Biochemist: The target is an Hpt domain-containing protein from Lachnospiraceae.

Target sequence: MTVQELYAAIGDYEEAKKRLMSDKLIAKFVVKFPADPSYGQLMEAWEKEDSDGIFRAAHTLKGVSANLALTSLFEPVDQITEAYRSGQEERRAEVDLSALIQEIQMKYQDTVGAIREFEKTL

Starting minibinder sequence: GEEEEVSSAGMRRLLRKARRLIRRILRLLAENEDPDESVRREISRILDELREPADAVIRLRRENGEEENEELDEIFTKFELIILVIEDDSQ

Computed backbone of the complex, before any changes:
């Protein structure tokens, strides 16, 4: 499986090339994504109803997703980041947060699954 | 004010330096498929050079009530990703 084939499933290959320069570097960085703790921290903060923790974890996961050009996951993570940004309590009430968290969980599992299958072919 | 203006200029200088240092690390990783000890030490030295300015930027923003900045977030996240990459390469 090539880097381009991986990114057809989970992200934007041209953006990944722009940010990380080469297929070799993209592969080296993207296989580390499952080791990033921010998804687990987001799920823990969500369970605890820790609004500040949700923002901090989501903001980090957003940044990691953007830097790796994981656009499938980036999109719902960006939405929850904005919903929990300081001063957005009214916007938060207008968003179905549980549905958004479920989308993040599904996209994360798909993204990690694709990365792990890619890693087996290296 | 004058204090905010000076702080903002200092912030932009720190961000430009951080970007330059990150690009230097990426070039080292691109040029060295399996970095030896000398290359890893150079990358670690560059990361140490980043750490103090990054901490200073975070403190300044916290003291000024500026908690979020997309440019700073991008840099900080890339810094963390580089750490993940080089720590696994040592195994």
């Amino acid at each position: 499986m090539t880097v381009q084939e991986l990114y057809a499933a989970i992200g934007d290959y041209e953006e990944a090339k722009k940010r990380l320069m080469s297929d070799k570097l993209i592969a080296k960085f993207v296989v580390k994504f499952p080791a990033d703790p921010s998804y687990g921290q987001l799920m823990e903060a969500w369970e605890k109803e820790d609004s500040d923790g949700i923002f901090r974890a989501a903001h980090t996961l957003k940044g990691v997703s953007a830097n790796l050009a994981l656009t499938s996951l980036f999109e719902p993570v960006d939405q929850i980041t904005e919903a929990y940004r300081s001063g957005q309590e009214e916007r938060r009430a207008e968003v179905d947060l549980s549905a958004l968290i479920q989308e993040i969980q599904m996209k994360y599992q798909d993204t990690v699954g694709a990365i792990r299958e890619f890693e087996k072919t290296l | 004010g004058e204090e905010e203006e000076v702080s903002s200029a200092g912030m932009r200088r720190l961000l430009r330096k951080a970007r330059r240092l990150i690009r230097r690390i990426l070039r080292l990783l691109a040029e060295n498929e399996d970095p030896d000890e000398s290359v890893r030490r150079e990358i670690s030295r560059i990361l140490d050079e980043l750490r103090e300015p990054a901490d200073a930027v975070i403190r300044l923003r916290r003291e000024n009530g500026e908690e979020e900045n997309e440019e700073l977030d991008e840099i900080f996240t890339k810094f963390e990703l580089i750490i993940l990459v080089i720590e696994d390469d040592s195994q």

Structural biologist: Every structure here is computed, and every binding outcome is inferred from those structures, with nothing measured.

Biochemist: With the starting binder as the template, what does L29M+A30M+K78Q+L81I do?

Structural biologist: It is predicted to leave binding about the same, so the template stays. In binder helix 1, both methionines reach the target's L25, and M30 also meets its M21 and S22. In helix 3, Q78 removes a positive charge near target R19 but loses a hydrogen bond to target N67, while I81 loses touch with target L68. Gains and losses may cancel.

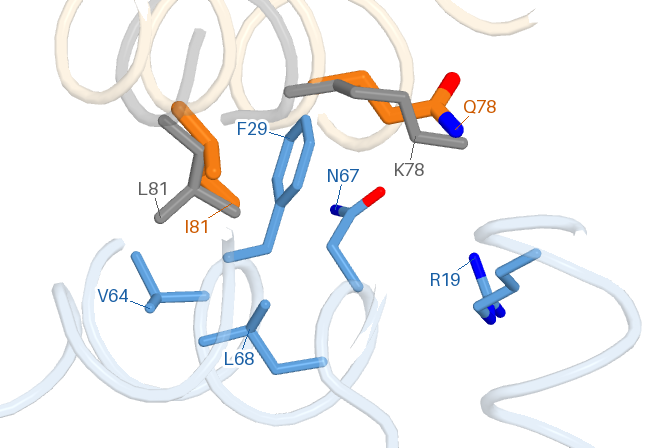
Binder changes L81I and K78Q, with old side chains gray, new ones orange, and target R19, F29, V64, N67 and L68 blue. In every panel, a dashed line is a polar contact in that particular model; the text goes by what most predictions agree on, which may be fewer bonds.

Biochemist: What about L84R, in helix 3?

Structural biologist: That is predicted to strengthen binding, and it joins the template. Leucine merely rests against the target's acidic D36, whereas arginine keeps the contact and adds a salt bridge. A positive side chain probably suits this spot better than a hydrophobic one.

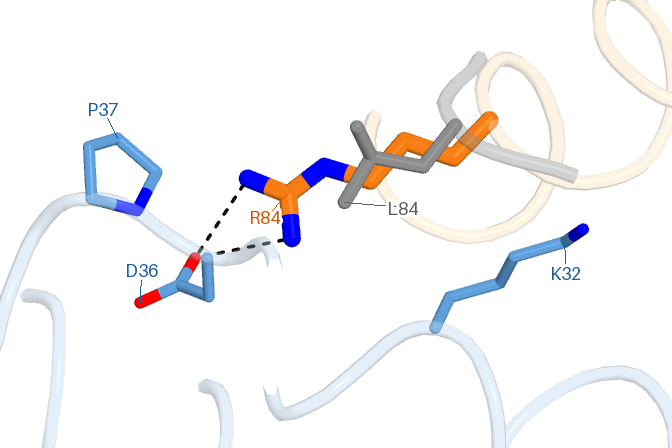
Binder change L84R beside target K32, D36 and P37.

Biochemist: And K78M, in the same helix?

Structural biologist: It is predicted to strengthen binding and is carried forward. The lysine sits near target R19, positive against positive. Methionine is similarly long but uncharged, stays against target N67 and reaches target L20. Relief of repulsion and added hydrophobic contact may both help. Glutamine also removed the charge, but its effect was mixed with other changes.

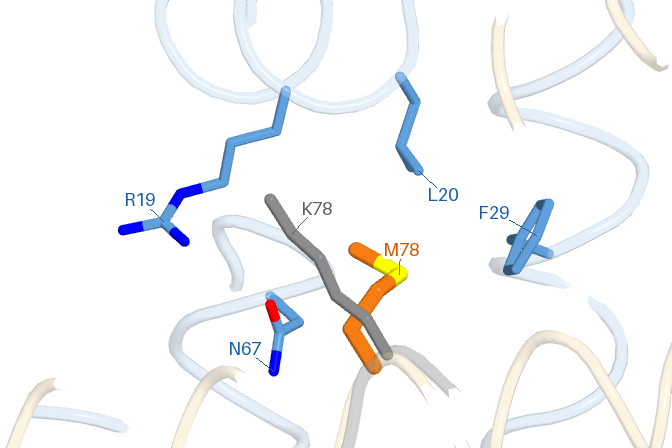
Binder change K78M with target R19, L20, F29 and N67.

Biochemist: How does R84K compare?

Structural biologist: Predicted binding is essentially unchanged, and the template keeps arginine. Lysine only grazes the target's K32, D36 and P37, without the salt bridge. That bridge therefore seems dispensable; a nearby positive charge, or simply replacing leucine, may be what counts.

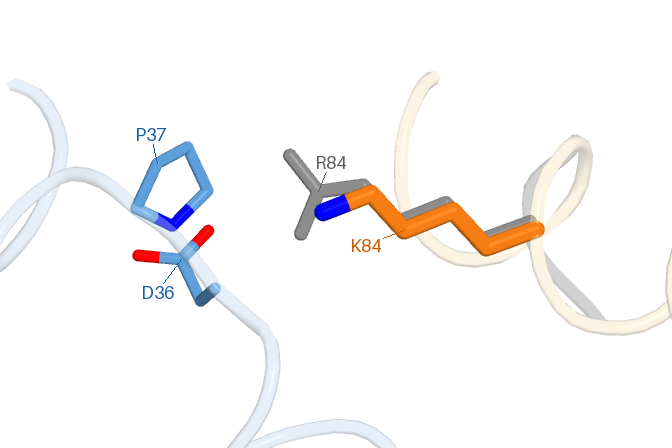
Binder change R84K near target D36 and P37.

Biochemist: What happens with E66D+E70Y+L81V+R84P?

Structural biologist: This design is predicted to weaken binding greatly and is dropped. Y70 gives up salt bridges to target K62 and R85, and P84 loses the one to target D36. Proline may also distort helix 3, since it lacks a backbone hydrogen bond donor. V81 still meets target F29 and L68, and D66, in a loop, gains hydrogen bonds with target R85 and S86, evidently without compensating.

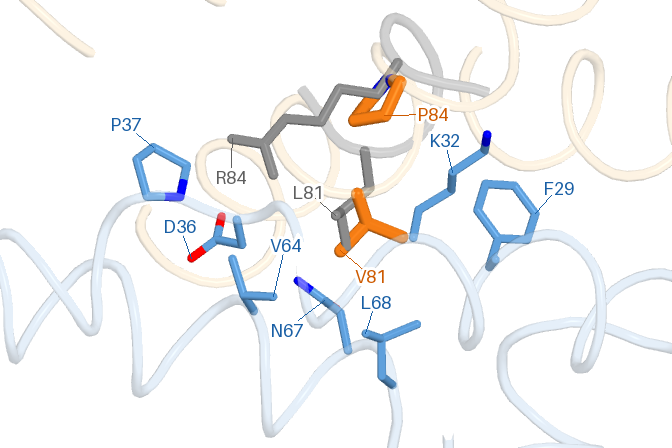
Binder changes L81V and R84P among target residues including F29, K32, D36, V64 and L68.

Biochemist: And L26V+R27K+L29V+D88M, mostly in helix 1?

Structural biologist: Together they are predicted to weaken binding sharply, so the template stands. Both shorter valines lose the target's F29 ring, K27 lets go of target M21, and M88 touches target K32 without the old salt bridge. Poorer coverage of the hydrophobic patch is a plausible cause, though no change is isolated.

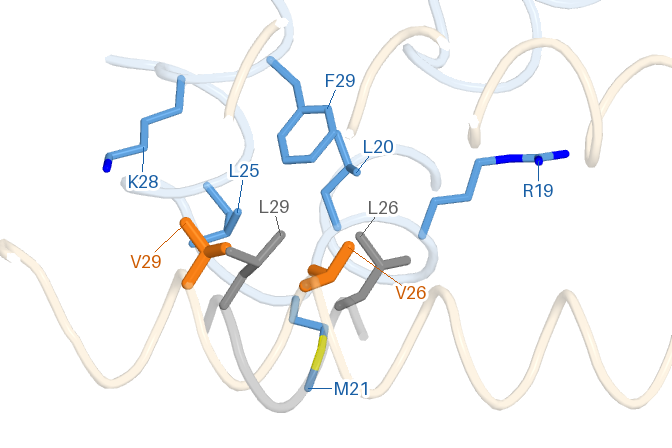
Binder changes L26V and L29V facing target residues including M21, L25, K28 and F29.

Biochemist: What does D88E do alone?

Structural biologist: It is predicted to make little difference and is not kept. Either acid, near the end of helix 3, lies against target K32 and forms a salt bridge, so the extra length seems to add little.

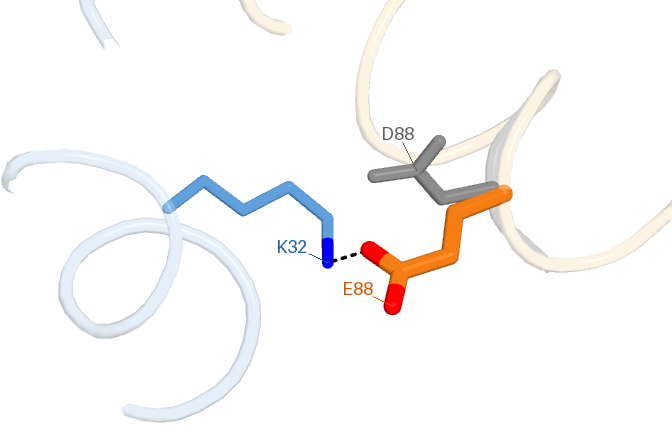
Binder change D88E beside target K32.

Biochemist: How does R23L+E74V+L81F+R84K fare?

Structural biologist: It is predicted to weaken binding substantially, and the template stays. V74 loses the salt bridge to target R19. F81 touches more of the target, adding K32 and V64, but its ring may be too bulky there. Binder position 23 is marginal before and after, and R84K alone was neutral, so suspicion falls mainly on positions 74 and 81.

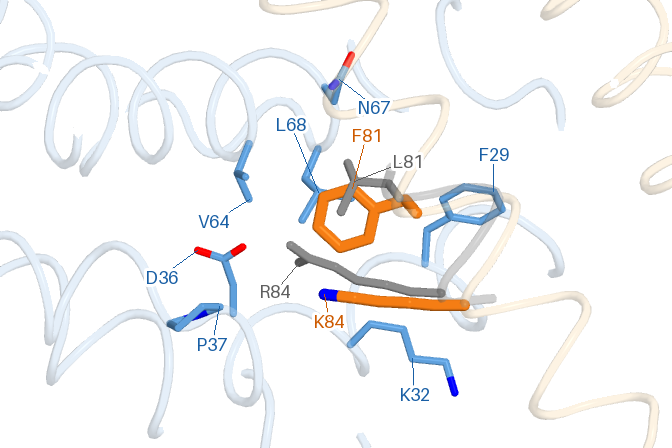
Binder changes L81F and R84K with target residues including F29, K32, D36, V64 and L68.

Biochemist: What about R23G, in helix 1?

Structural biologist: Binding is predicted to hold steady, and the template keeps R23. Arginine only brushes the target's K18, R19 and M21 here, so removing its side chain probably sacrifices little.

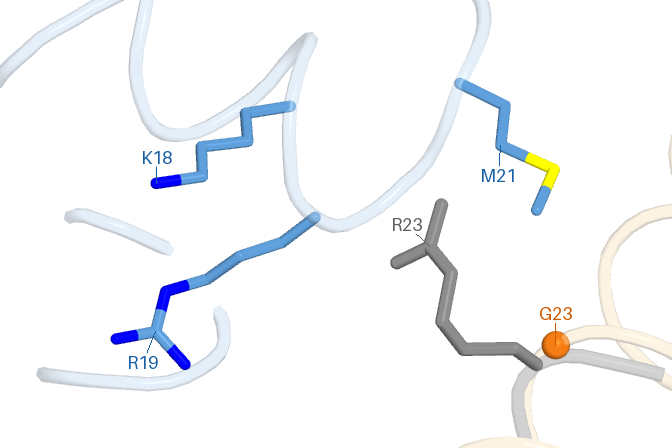
Binder change R23G near target K18, R19 and M21.

Biochemist: And the charge reversal E49R, in helix 2?

Structural biologist: No appreciable shift in binding is predicted, so it is not adopted. Neither side chain makes lasting contact with the target.

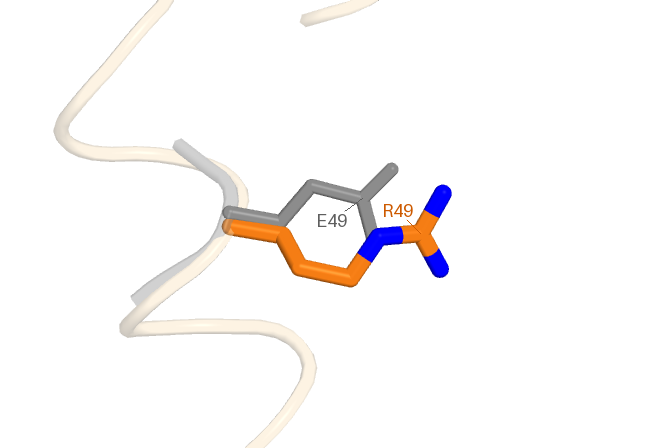
Binder change E49R, with no target residue close enough to draw.

Biochemist: What comes of L29F+R61V+V85W+D89E?

Structural biologist: That combination is predicted to weaken binding greatly and is set aside. The new phenylalanine keeps target L25 but loses target F29, and E89 loses the salt bridge to target K28 despite retaining its charge. W85 meets the same target residues as valine, K28, F29 and K32, so its bulk may only crowd them. Binder position 61 stays off the interface.

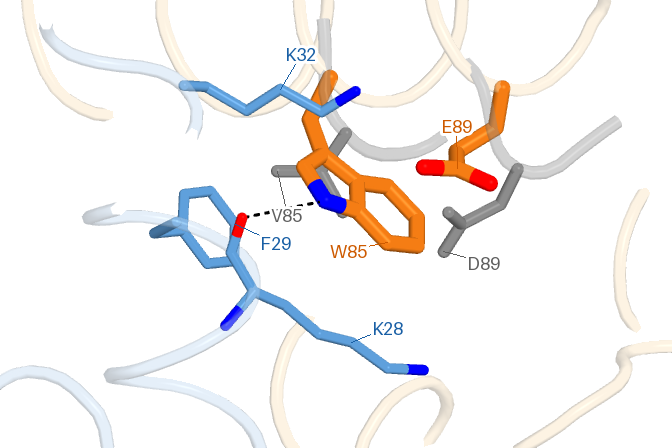
Binder changes V85W and D89E against target K28, F29 and K32.

Biochemist: What comes of A30N+E68S+E70D+D73Q?

Structural biologist: This set is predicted to strengthen binding, and the design becomes the template. N30 stays against target M21 and adds a hydrogen bond to target S22. In the loop, where glutamate made no stable contact, S68 meets target F55 and hydrogen bonds to target R85. D70 retains the salt bridges to target K62 and R85 while adding a hydrogen bond to target H59. Q73 trades its hydrogen bond with that histidine for one with target T60.

The binder's unchanged T77 also gains hydrogen bonds to the target's N67 and G63 backbone, although M78 slips off target L20. A better fitting polar network is the likely explanation, but no single change can take the credit.

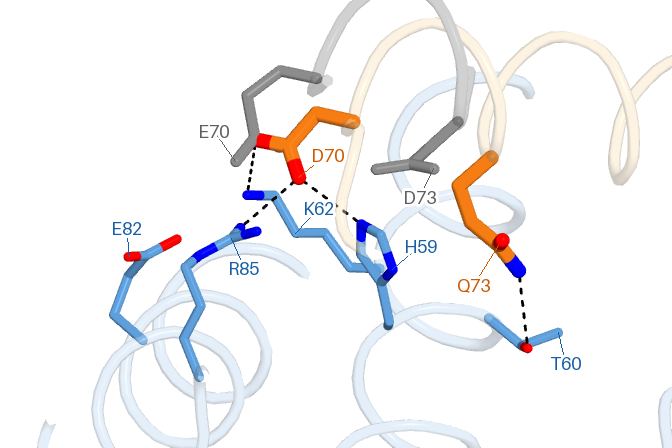
Binder changes E70D and D73Q with target H59, T60, K62, E82 and R85.

Biochemist: How does D48R+R61M+S68A+D88A compare with that template?

Structural biologist: It is predicted to bind about equally well and is not carried forward. Positions 48 and 61, in binder helix 2, have no regular target partner. A68 keeps the backbone hydrogen bond to target R85 but loses the side-chain one and the contact with target F55. A88 loses the salt bridge to target K32. Those interactions appear expendable, at least in this combination.

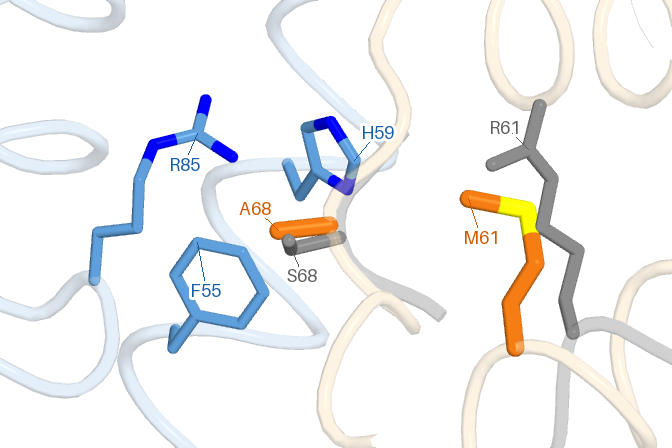
Binder changes S68A and R61M with target F55, H59 and R85.

Biochemist: And L29A+E33K+R84N+D89N?

Structural biologist: These changes are predicted to weaken binding, so the template holds. A29 no longer reaches target F29. K33 puts a positive charge where the loop's glutamate paired with target K24, and that contact disappears. N89 loses the salt bridge to target K28, while binder position 84 is peripheral either way. Lost packing and lost charge pairing could both contribute.

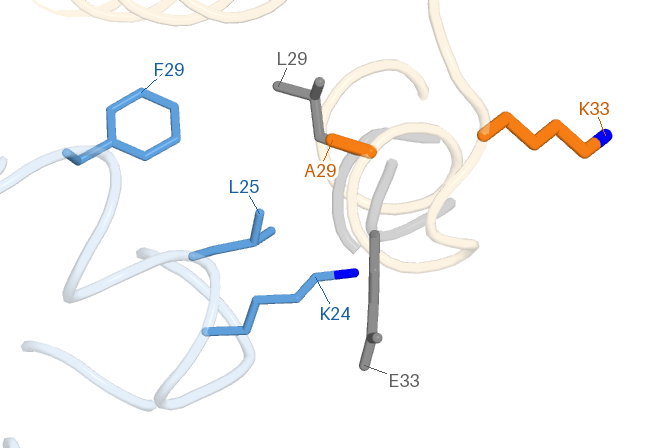
Binder changes L29A and E33K near target K24, L25 and F29.

Biochemist: What does L26F+L29R+Q73P+D89W do?

Structural biologist: It is predicted to weaken binding severely and is discarded. The binder cannot be placed reliably, so its new contacts are unknown. The changes replace both helix 1 leucines that meet target F29, remove partners for target T60 and K28, and put proline into helix 3. Any of these could hurt.

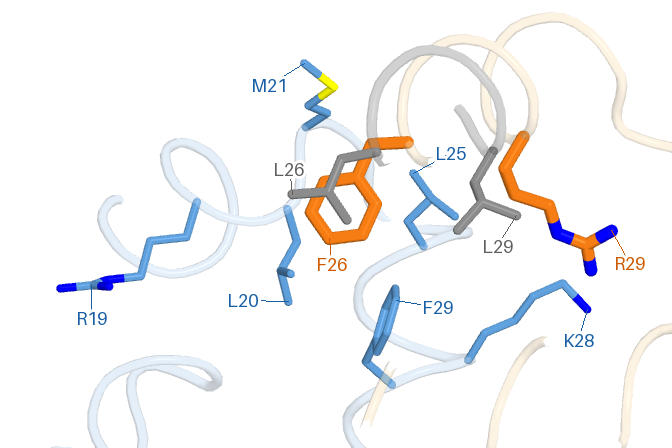
Binder changes L26F and L29R with target residues including M21, L25, K28 and F29.

Biochemist: What about I83V, in helix 3?

Structural biologist: Predicted binding stays much the same, and so the template is unchanged. Although this helix lies along the target, neither isoleucine nor valine at this position engages it consistently.

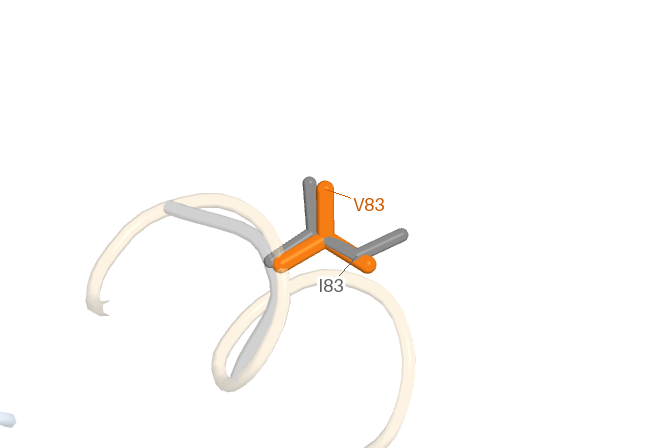
Binder change I83V, with no target residue near enough to show.

Biochemist: And E52R, in helix 2?

Structural biologist: It is predicted to have little effect on binding and is not retained. Like position 49, this site has no persistent target contact with either charge.

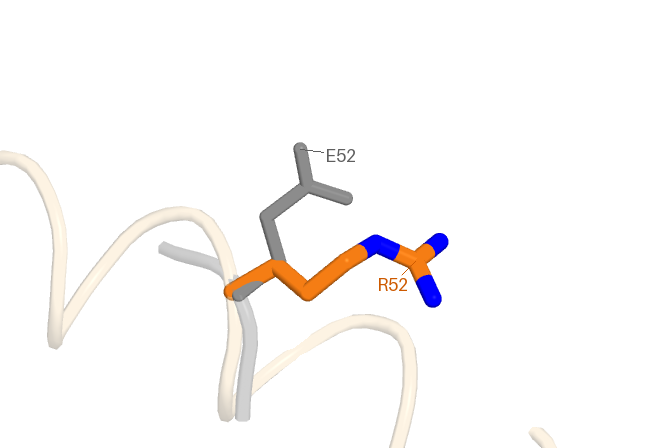
Binder change E52R, with no target residue within drawing range.

Biochemist: How does L26N+E33L+E74A+I82K turn out?

Structural biologist: The design is predicted to weaken binding greatly, and the template stays. Its position on the target is too uncertain to read contacts from. In the template, L26 and I82 lie against target F29, while E33 and E74 pair with target K24 and R19. Making the hydrophobic pair polar and the acidic pair nonpolar probably spoils both kinds of match.

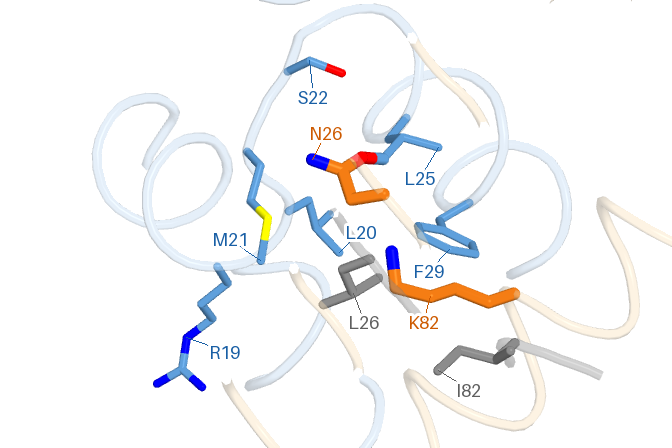
Binder changes L26N and I82K with target residues including L20, M21, L25 and F29.

Biochemist: What happens with R27W+T77S+I82L+V85W?

Structural biologist: It is predicted to weaken binding and is not kept. W27 only skims target M21, where arginine made firm contact. S77 hydrogen bonds to the target's T60 backbone but loses threonine's bonds to target G63 and N67. L82 still meets target F29, while W85 loses target K32. Binder E33 and Q73 also lose a salt bridge and a hydrogen bond, respectively, suggesting a broader shift in fit.

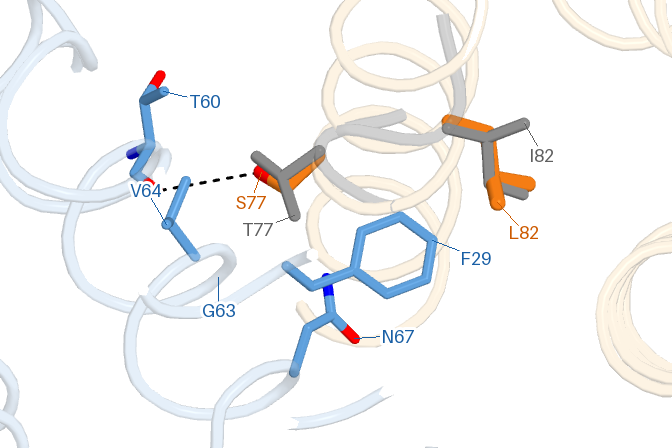
Binder changes T77S and I82L with target F29, T60, G63, V64 and N67.

Biochemist: Which design is best overall?

Structural biologist: The template carrying A30N+E68S+E70D+D73Q+K78M+L84R. These changes are predicted to strengthen binding greatly over the start, and the interface is modelled with confidence.

Final sequence: GEEEEVSSAGMRRLLRKARRLIRRILRLLNENEDPDESVRREISRILDELREPADAVIRLRRENGEESNDELQEIFTMFELIIRVIEDDSQ

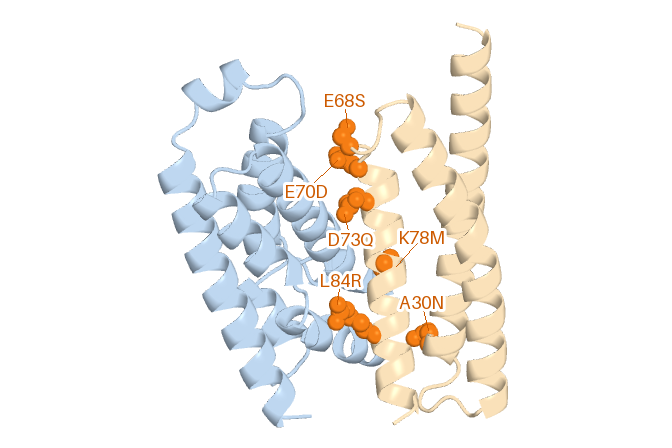
The whole final complex, with the target pale blue, the binder pale orange and side chains that differ from the start as orange spheres.

Biochemist: So what does this target want from a binder?

Structural biologist: The predictions favor a hydrophobic center built from helices 1 and 3, with binder L26, L29, L81, I82 and V85 around target F29. Medium-sized aliphatic side chains seem to fit best. A design with M29 and I81 is tolerated, whereas those that shrink the leucines or bring aromatic or charged residues into this group fare worse, though always alongside other changes.

Around that center, they favor acids facing the target's positive residues: binder E33 with target K24, D70 with K62 and R85, E74 with R19, and D89 with K28. The acid at binder position 88 looks optional. They also favor neutral hydrogen-bonding side chains at binder positions 30, 73 and 77, and a small residue at 68, on evidence from grouped changes. The clearest individual preferences are methionine over lysine at 78, near target R19, and a positive side chain over leucine at 84, near target D36.

The predictions argue against proline in helix 3, tryptophan at binder position 85 and positive charges aimed at the target's basic residues. Changes away from the interface, as at binder positions 49, 52 and 83, offer little.